Biochemist: A helical arginine, met by two antibody aspartates, stands out in this site on the bacterial RNA-binding protein KhpA.

The target sequence is: MKELLHYIVEFLVDSPKEIQITEVKGEGTLILELAVKPDDIGKVIGREGQTVRAIRTILNAASGNTGKRVVLEILE

The starting antibody Fv is: VH: QVQLVQSGAEVKKPGSSVKVSCKVSGGNVKYFAVNWVRQAPGQGLEWMGRISLSSGTTNYAQKFQGRVTITADESTSTAYMELSSLRSEDTAVYYCARLPISYGRAIWGQGTMVTVSS VL: DIQMTQSPSSLSASVGDRVTITCQASQDIYDMLNWYQHKPGKAPNLLISDADILHTGVPSRFSGSGSGTHFTFTISSLQPEDIATYYCQHNLRYSRVTFGQGTKLEIK

The two are predicted to dock like this:
Amino acid sequence: MKELLHYIVEFLVDSPKEIQITEVKGEGTLILELAVKPDDIGKVIGREGQTVRAIRTILNAASGNTGKRVVLEILE
Amino acid sequence: QVQLVQSGAEVKKPGSSVKVSCKVSGGNVKYFAVNWVRQAPGQGLEWMGRISLSSGTTNYAQKFQGRVTITADESTSTAYMELSSLRSEDTAVYYCARLPISYGRAIWGQGTMVTVSS
Amino acid sequence: DIQMTQSPSSLSASVGDRVTITCQASQDIYDMLNWYQHKPGKAPNLLISDADILHTGVPSRFSGSGSGTHFTFTISSLQPEDIATYYCQHNLRYSRVTFGQGTKLEIK
Repeated sequence: MKELLHYIVEFLVDSPKEIQITEVKGEGTLILELAVKPDDIGKVIGREGQTVRAIRTILNAASGNTGKRVVLEILE
Repeated sequence: QVQLVQSGAEVKKPGSSVKVSCKVSGGNVKYFAVNWVRQAPGQGLEWMGRISLSSGTTNYAQKFQGRVTITADESTSTAYMELSSLRSEDTAVYYCARLPISYGRAIWGQGTMVTVSS
Repeated sequence: DIQMTQSPSSLSASVGDRVTITCQASQDIYDMLNWYQHKPGKAPNLLISDADILHTGVPSRFSGSGSGTHFTFTISSLQPEDIATYYCQHNLRYSRVTFGQGTKLEIK
């Protein structure tokens, strides 16, 4: 899951070397904490959240094999 | 652990200004935005604006545009909110906060009581 | 500007009751709505993100649902410690935030 998110975000940001992703366990939930350079946050979120909503959809669809709900946290 | 520590209570006269500080400490604060939210007695939460500590970019609620100025000192990890032309209805507890964009942890300062009275 | 309207403004219920609070947005906010619990003398506590994602450590009696313009927050079995004011909050444009006016919940 972490690698999938990293792949997606690499194509969205101007500073891919600043991407940091941390997995945090929860009860039946996997939390992906994403940090990017502040100037890149808008590129990850998109206009009216369209990009971040698409990312969440992809992560949730891919999580079916893990048996856990995947949630995305954007650090700011 | 990230913590937000605010300056102390203030009593102000109508027409004056108040400046409240919010120091961000602990954890990794490199990518931090500080939001300002107030609550007048018996009223709900009211967002005033925010600032990115690293970029200095600000956004203000339309209601406070022209009266509020939010600034930051990145070297001390401190945000400031200044509200001018104070009126009695500005009496409130003022909070600084990290408000998550999506899923995430909300972190609130302890609140600063500002009383505006003649 | 996106306005958030909560219903009811206040309510009283008995321990064990099912409690429902609604939030109407003035425009489509998809699922980008959060629910906060605010107890007097304490910091507001984020319970639910993105309409229906329960935060770690929040009791399972709390739940949320909805999308678009109509959202629902539910306490399946009210407990004494749930006395608080509850707020919806949207973050559709992450740089601008709006809270609903609040719903004050009391125990009969």

Structural biologist: That is Arg56. Numbering is sequential along each chain, and residues without VH or VL belong to the target. At every step, the structure and the change in binding are computed, not measured.

Biochemist: True or false: VH serine 102 to glutamine, VH tyrosine 103 to phenylalanine and VL aspartate 52 to methionine would boost affinity.

Structural biologist: False; predicted affinity falls sharply. VH Tyr103 rests against strand residues Ile31 and Val71, VL Asp52 pairs with Arg69, and VH Ser102 grazes Arg56 and Leu72. Methionine cannot make that salt bridge, but the variant has no reliable pose to check.

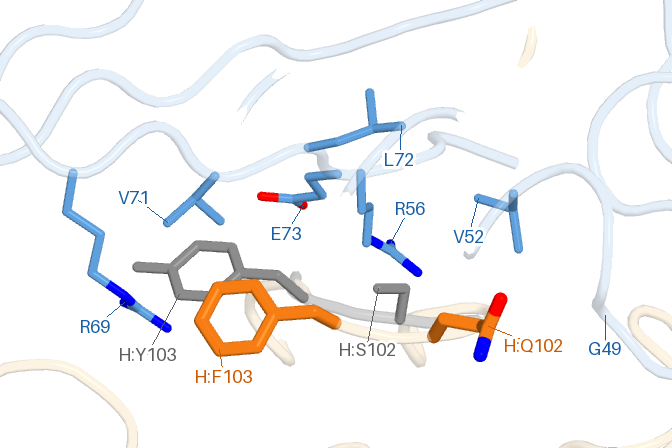
VH tyrosine 103 to phenylalanine and serine 102 to glutamine near Val71 and Leu72, with old side chains gray, new ones orange and target residues blue. In every panel, a dashed line is a polar contact in that particular model; the text goes by what most predictions agree on, which may be fewer bonds.

Biochemist: After VH lysine 30 to asparagine, VL aspartate 31 to valine and VL aspartate 52 to tyrosine, how well does it bind?

Structural biologist: Far less well, the predictions say. Their respective salt bridges to Glu18, Arg56 and Arg69 vanish and the antibody shifts. The neutral replacements hardly engage the target, suggesting that these charge pairs collectively anchor it.

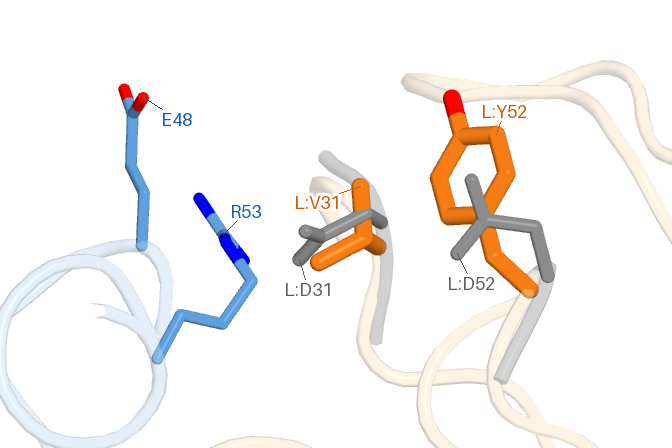
VL aspartate 31 to valine and aspartate 52 to tyrosine, with Glu48 and Arg53, the old binder overlaid on the new pose.

Biochemist: With VH arginine 98 to threonine and VL tyrosine 30 to threonine, how would it fare against the parent sequence, our best so far?

Structural biologist: It is expected to do much worse, with no dependable placement. VH Arg98 pairs with Glu73 and hydrogen-bonds to the Glu76 backbone, while VL Tyr30 leans on Arg53. Threonine is presumably too short for either job.

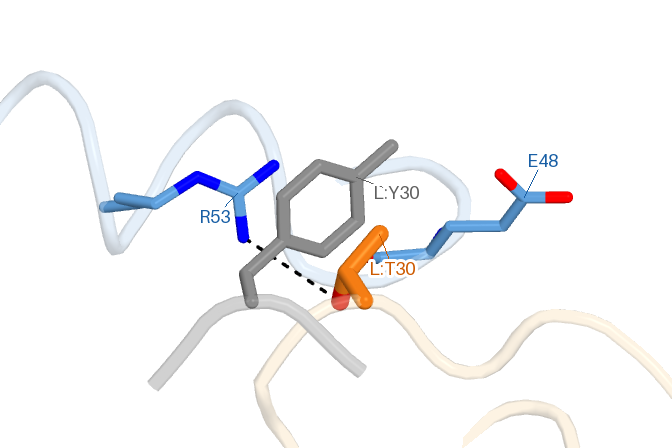
VL tyrosine 30 to threonine, with Glu48 and Arg53.

Biochemist: True or false: VH arginine 105 to serine with VL methionine 32 to lysine would help.

Structural biologist: False; computed affinity drops steeply, and the pose is uncertain. VH Arg105 only brushes Glu73, but VL Met32 lies against Gly49 and Arg53, where lysine may meet charge repulsion.

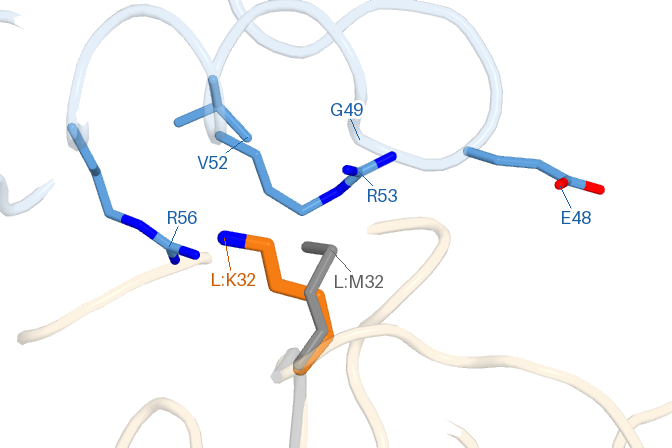
VL methionine 32 to lysine near Gly49 and Arg53, overlaid on the parent pose.

Biochemist: How does it bind after VH tyrosine 103 to methionine and VL tyrosine 30 to glutamate?

Structural biologist: Far more weakly, as modelled. The rings against Ile31, Val71 and Arg53 are gone. Glutamate could in principle pair with Arg53, but no trustworthy complex emerges.

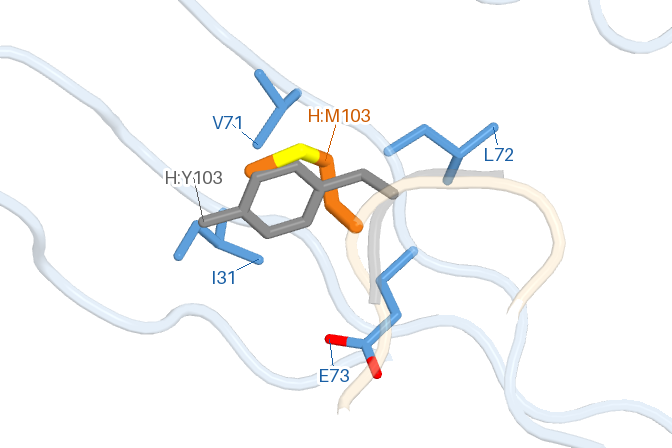
VH tyrosine 103 to methionine near Ile31 and Val71, overlaid on the parent pose.

Biochemist: Suppose it carries VH tyrosine 31 to tryptophan, VH alanine 33 to leucine and VL aspartate 52 to tyrosine?

Structural biologist: It is predicted to fare much worse, without a settled pose. VH Tyr31 hydrogen-bonds to Glu18 and covers Ala35, Val36 and Pro38, while VH Ala33 abuts Glu76. Larger residues may crowd both spots, and Arg69 loses its acidic partner again.

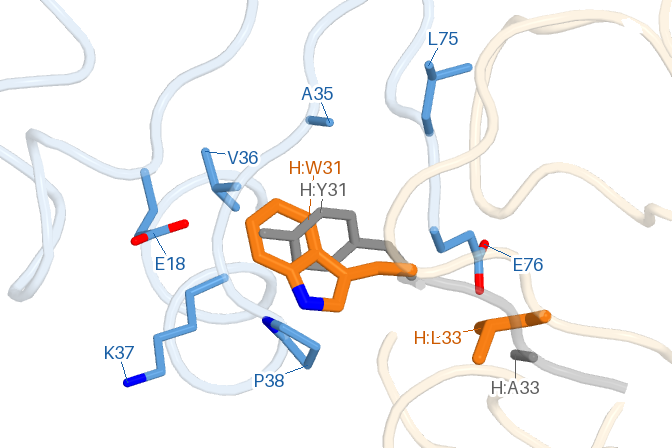
VH tyrosine 31 to tryptophan and alanine 33 to leucine, with Glu18, Pro38 and Glu76.

Biochemist: True or false: VH serine 102 to aspartate with VL tyrosine 30 to glutamine would raise affinity.

Structural biologist: False; predicted affinity plunges, and the placement is unclear. Arg53 loses its aromatic neighbor, and the aspartate, though near Arg56, might be costly to bury beside Leu72.

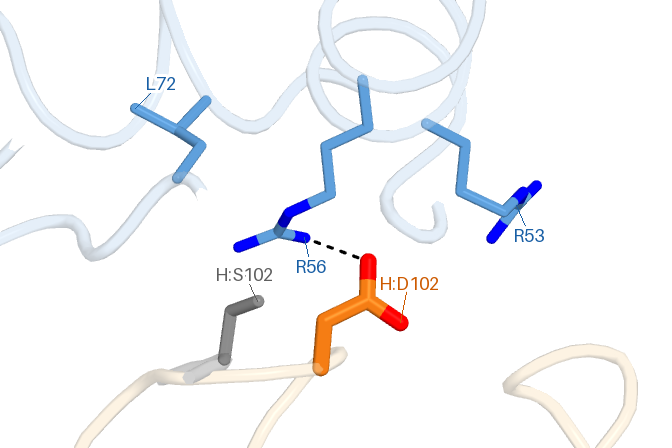
VH serine 102 to aspartate, with Arg56 and Leu72.

Biochemist: And after VL arginine 93 to glutamine and VL serine 95 to lysine?

Structural biologist: It is predicted to bind better, so this becomes the parent sequence. VL Arg93's salt bridge to Glu48 disappears, neither new residue keeps a lasting contact, and VH Ser102 gains a hydrogen bond to Arg56. That bond may help, but the contacts don't fully explain the gain.

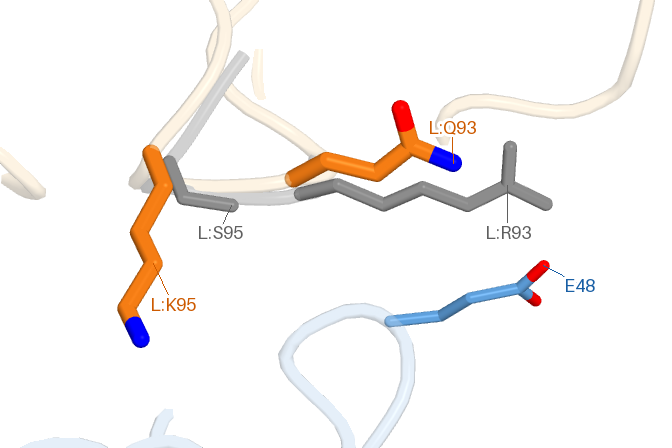
VL arginine 93 to glutamine and serine 95 to lysine, with Glu48.

Biochemist: How would it fare with VH alanine 33 to glutamate, VL glutamine 27 to phenylalanine and VL isoleucine 53 to tryptophan?

Structural biologist: Far worse in the predictions, with no credible pose. VL Gln27 merely skims Glu48. Glutamate may repel Glu76, and tryptophan may be too bulky where VL Ile53 fits against Arg69 and Val71.

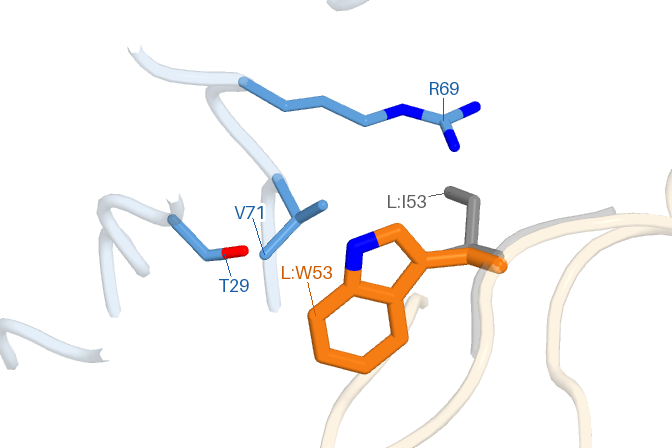
VL isoleucine 53 to tryptophan near Arg69 and Val71, overlaid on the parent pose.

Biochemist: True or false: VH serine 102 to threonine, VH arginine 105 to phenylalanine and VL tyrosine 30 to phenylalanine would improve binding.

Structural biologist: False; modelled affinity goes down. VH Thr102 keeps the serine's hydrogen bond to the Leu72 backbone but not to Arg56. VL Phe30 still meets Arg53, VH Phe105 removes a positive charge near Glu73, and VL Leu92 leaves Glu48. No single cause stands out.

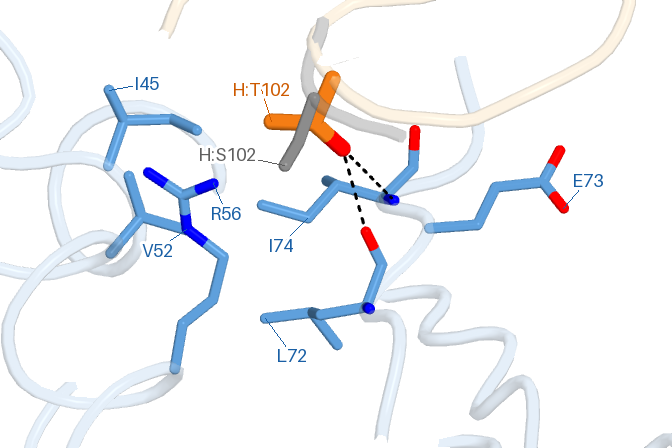
VH serine 102 to threonine, with Val52, Arg56 and Leu72.

Biochemist: What follows VH glycine 104 to tyrosine, VL isoleucine 53 to phenylalanine and VL tyrosine 94 to aspartate?

Structural biologist: Predicted binding is much weaker, and there is no reliable pose. VL Tyr94 covers the helical patch of Ile41, Gly42 and Ile45, a poor setting for a charge. The new rings may also crowd Glu73 and Val71.

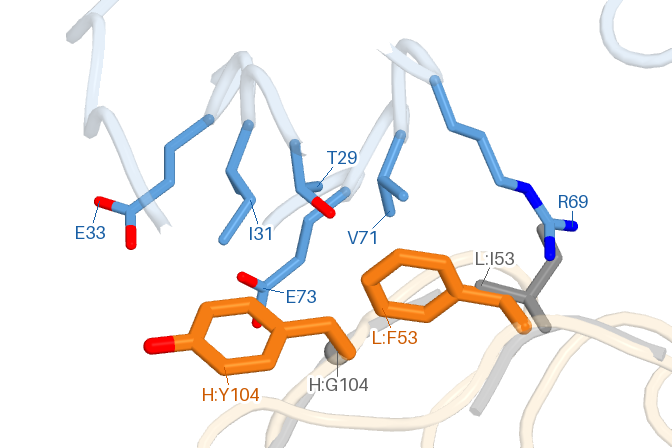
VL isoleucine 53 to phenylalanine and VH glycine 104 to tyrosine, with Arg69, Val71 and Glu73.

Biochemist: Were it to carry VH tyrosine 31 to arginine and VH arginine 105 to phenylalanine, how would it compare?

Structural biologist: It is expected to fare worse. VH Arg31 keeps Ala35, reaches Leu75 and Glu76 and hydrogen-bonds to the Val36 backbone, but leaves Pro38. VH Phe105 stays peripheral. The links from VH Lys30 to Glu18 and VH Ser102 to Arg56 break, perhaps outweighing the new contacts.

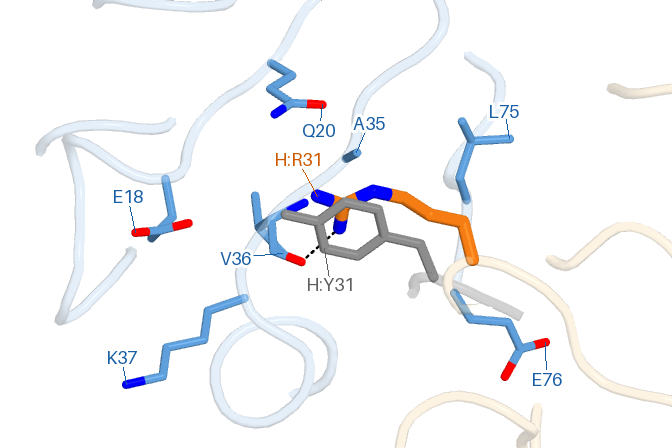
VH tyrosine 31 to arginine, with Ala35, Val36, Leu75 and Glu76.

Biochemist: True or false: VH serine 54 to threonine, arginine 98 to leucine and tyrosine 103 to aspartate would strengthen binding.

Structural biologist: False; predicted affinity falls a long way, leaving the pose unresolved. VH Ser54 only grazes Pro38. The likelier costs are losing the Glu73 salt bridge and putting a charge against hydrophobic Ile31 and Val71.

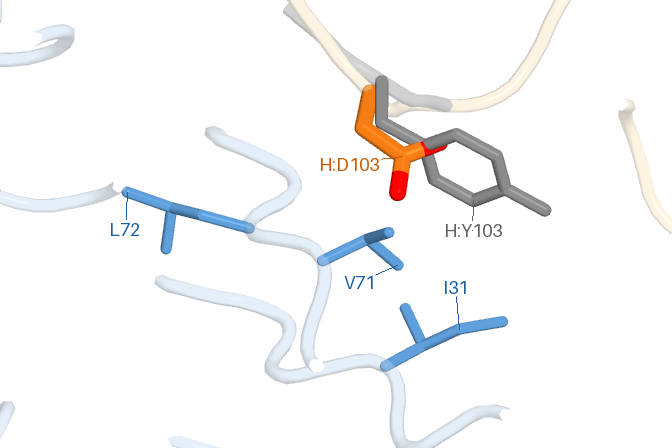
VH tyrosine 103 to aspartate near Ile31 and Val71, overlaid on the parent pose.

Biochemist: How well does it bind after VH leucine 99 to valine, VH serine 102 to threonine and VL glutamine 27 to asparagine?

Structural biologist: Better than before, as computed, and all three mutations carry forward. VH Thr102 trades the Arg56 hydrogen bond for contact with Val52, still holding the Leu72 backbone. The other two make no persistent contact. The extra methyl may help, but it also appears in a variant predicted to be weaker, so credit stays shared.

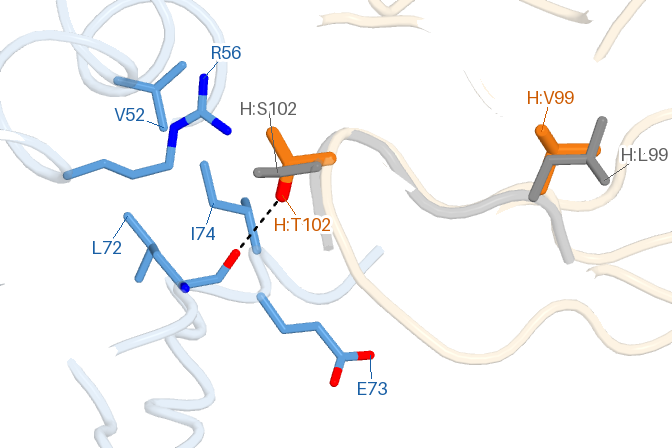
VH serine 102 to threonine and leucine 99 to valine, with Val52 and Leu72.

Biochemist: How would it do with VH phenylalanine 32 to leucine, VH tyrosine 103 to glutamate and VL aspartate 52 to glutamate?

Structural biologist: It is predicted to do far worse. VH Glu103 takes over the Arg69 salt bridge, which VL Glu52 fails to make, and bonds to the Leu72 backbone, but abandons Ile31. VL Ile53 loses Val71, while VH Leu32 stays marginal. New polar contacts apparently cannot replace the hydrophobic cover.

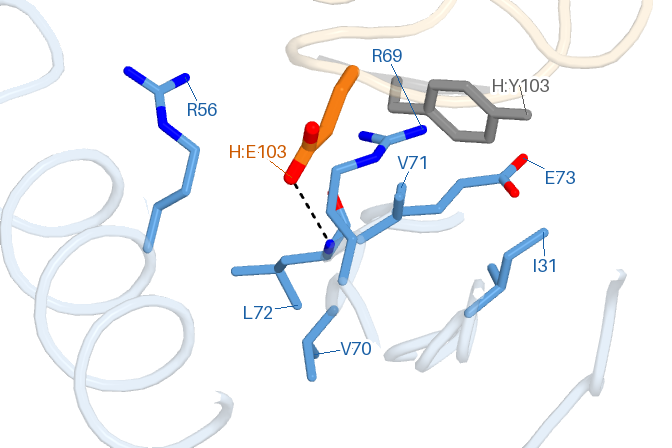
VH tyrosine 103 to glutamate, with Ile31, Arg69 and Val71.

Biochemist: True or false: VL aspartate 31 to glutamate with VL tyrosine 94 to histidine would boost affinity.

Structural biologist: False; computed affinity declines. VL Glu31 keeps the Arg56 bridge and adds contact with Arg53. VL His94 retains Ile41 and Ile45 but misses Gly42, so the smaller, more polar ring may cover that patch less well.

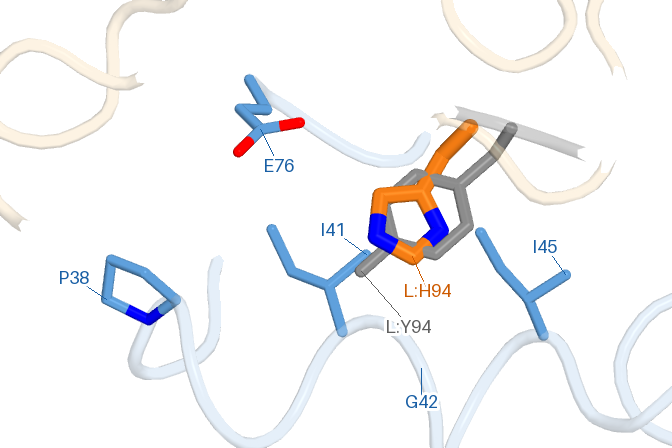
VL tyrosine 94 to histidine, with Ile41, Gly42 and Ile45.

Biochemist: And after VH phenylalanine 32 to tyrosine and VL tyrosine 30 to phenylalanine?

Structural biologist: It is expected to bind less well. VH Tyr32 still just brushes Glu76, and VL Phe30 still lies against Arg53, so the contacts don't explain it.

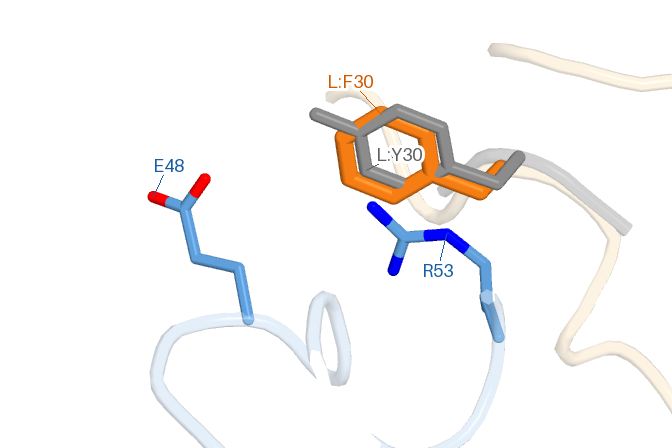
VL tyrosine 30 to phenylalanine, with Glu48 and Arg53.

Biochemist: With VL methionine 32 to histidine and VL aspartate 50 to glutamate, how would it fare against the parent sequence?

Structural biologist: Better, by the predictions, and both are kept. Where the methionine now touches only Gly49, VL His32 rests against Arg53 and hydrogen-bonds to it. VL Glu50 preserves the Arg56 bridge and also lies along that arginine, while VH Thr102 gains Ile74. The pair seems to fit both arginines more closely.

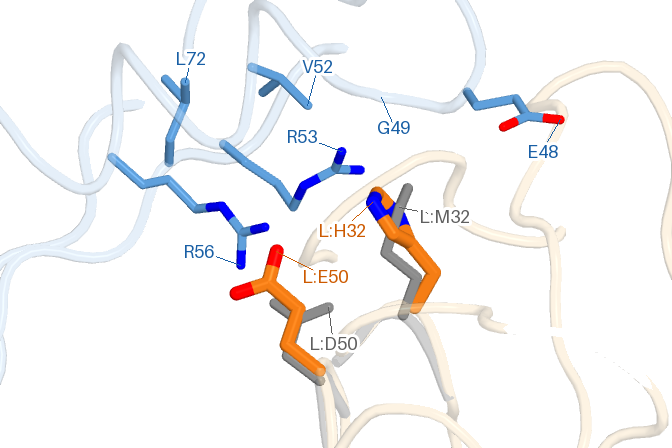
VL methionine 32 to histidine and aspartate 50 to glutamate, with Arg53 and Arg56.

Biochemist: Which design is best overall?

Structural biologist: That one, predicted to bind far better than the start, with a confidently modelled interface. It combines VH Val99 and Thr102 with VL Asn27, His32, Glu50, Gln93 and Lys95.

Its sequence is: VH: QVQLVQSGAEVKKPGSSVKVSCKVSGGNVKYFAVNWVRQAPGQGLEWMGRISLSSGTTNYAQKFQGRVTITADESTSTAYMELSSLRSEDTAVYYCARVPITYGRAIWGQGTMVTVSS VL: DIQMTQSPSSLSASVGDRVTITCQASNDIYDHLNWYQHKPGKAPNLLISEADILHTGVPSRFSGSGSGTHFTFTISSLQPEDIATYYCQHNLQYKRVTFGQGTKLEIK

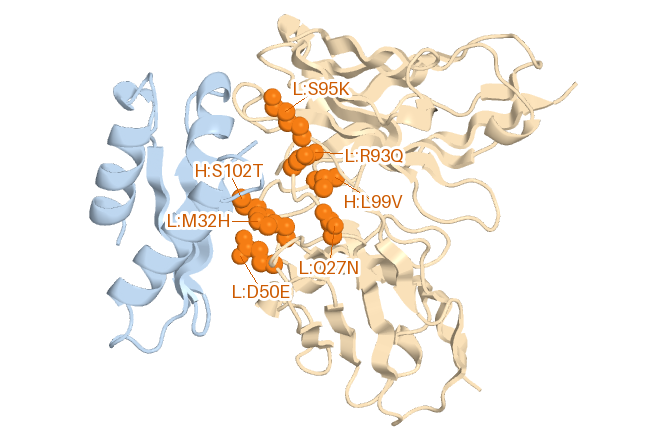
The final complex, target pale blue and binder pale orange, with side chains that differ from the start as orange spheres.

Biochemist: So what does this target want?

Structural biologist: The predictions favor acids at VL 31 and 50 for Arg56 and aspartate at VL 52 for Arg69, with VL Tyr30 and His32 beside Arg53. Basic VH Lys30, Arg50 and Arg98 answer Glu18, Glu76 and Glu73, whereas Glu48 can do without a salt bridge.

Hydrophobic cover comes from VH Tyr103 and VL Ile53 over Val71, VL Tyr94 and VH Ile101 over Ile45, and VH Tyr31 over Ala35. Small, polar VH Thr102 bonds to the strand backbone.

Although mutations never come singly here, the predictions argue against removing those tyrosines or the retained charge pairs, putting acids on hydrophobic patches, placing like charges together, or adding bulk at VH 33, VH 104 or VL 53.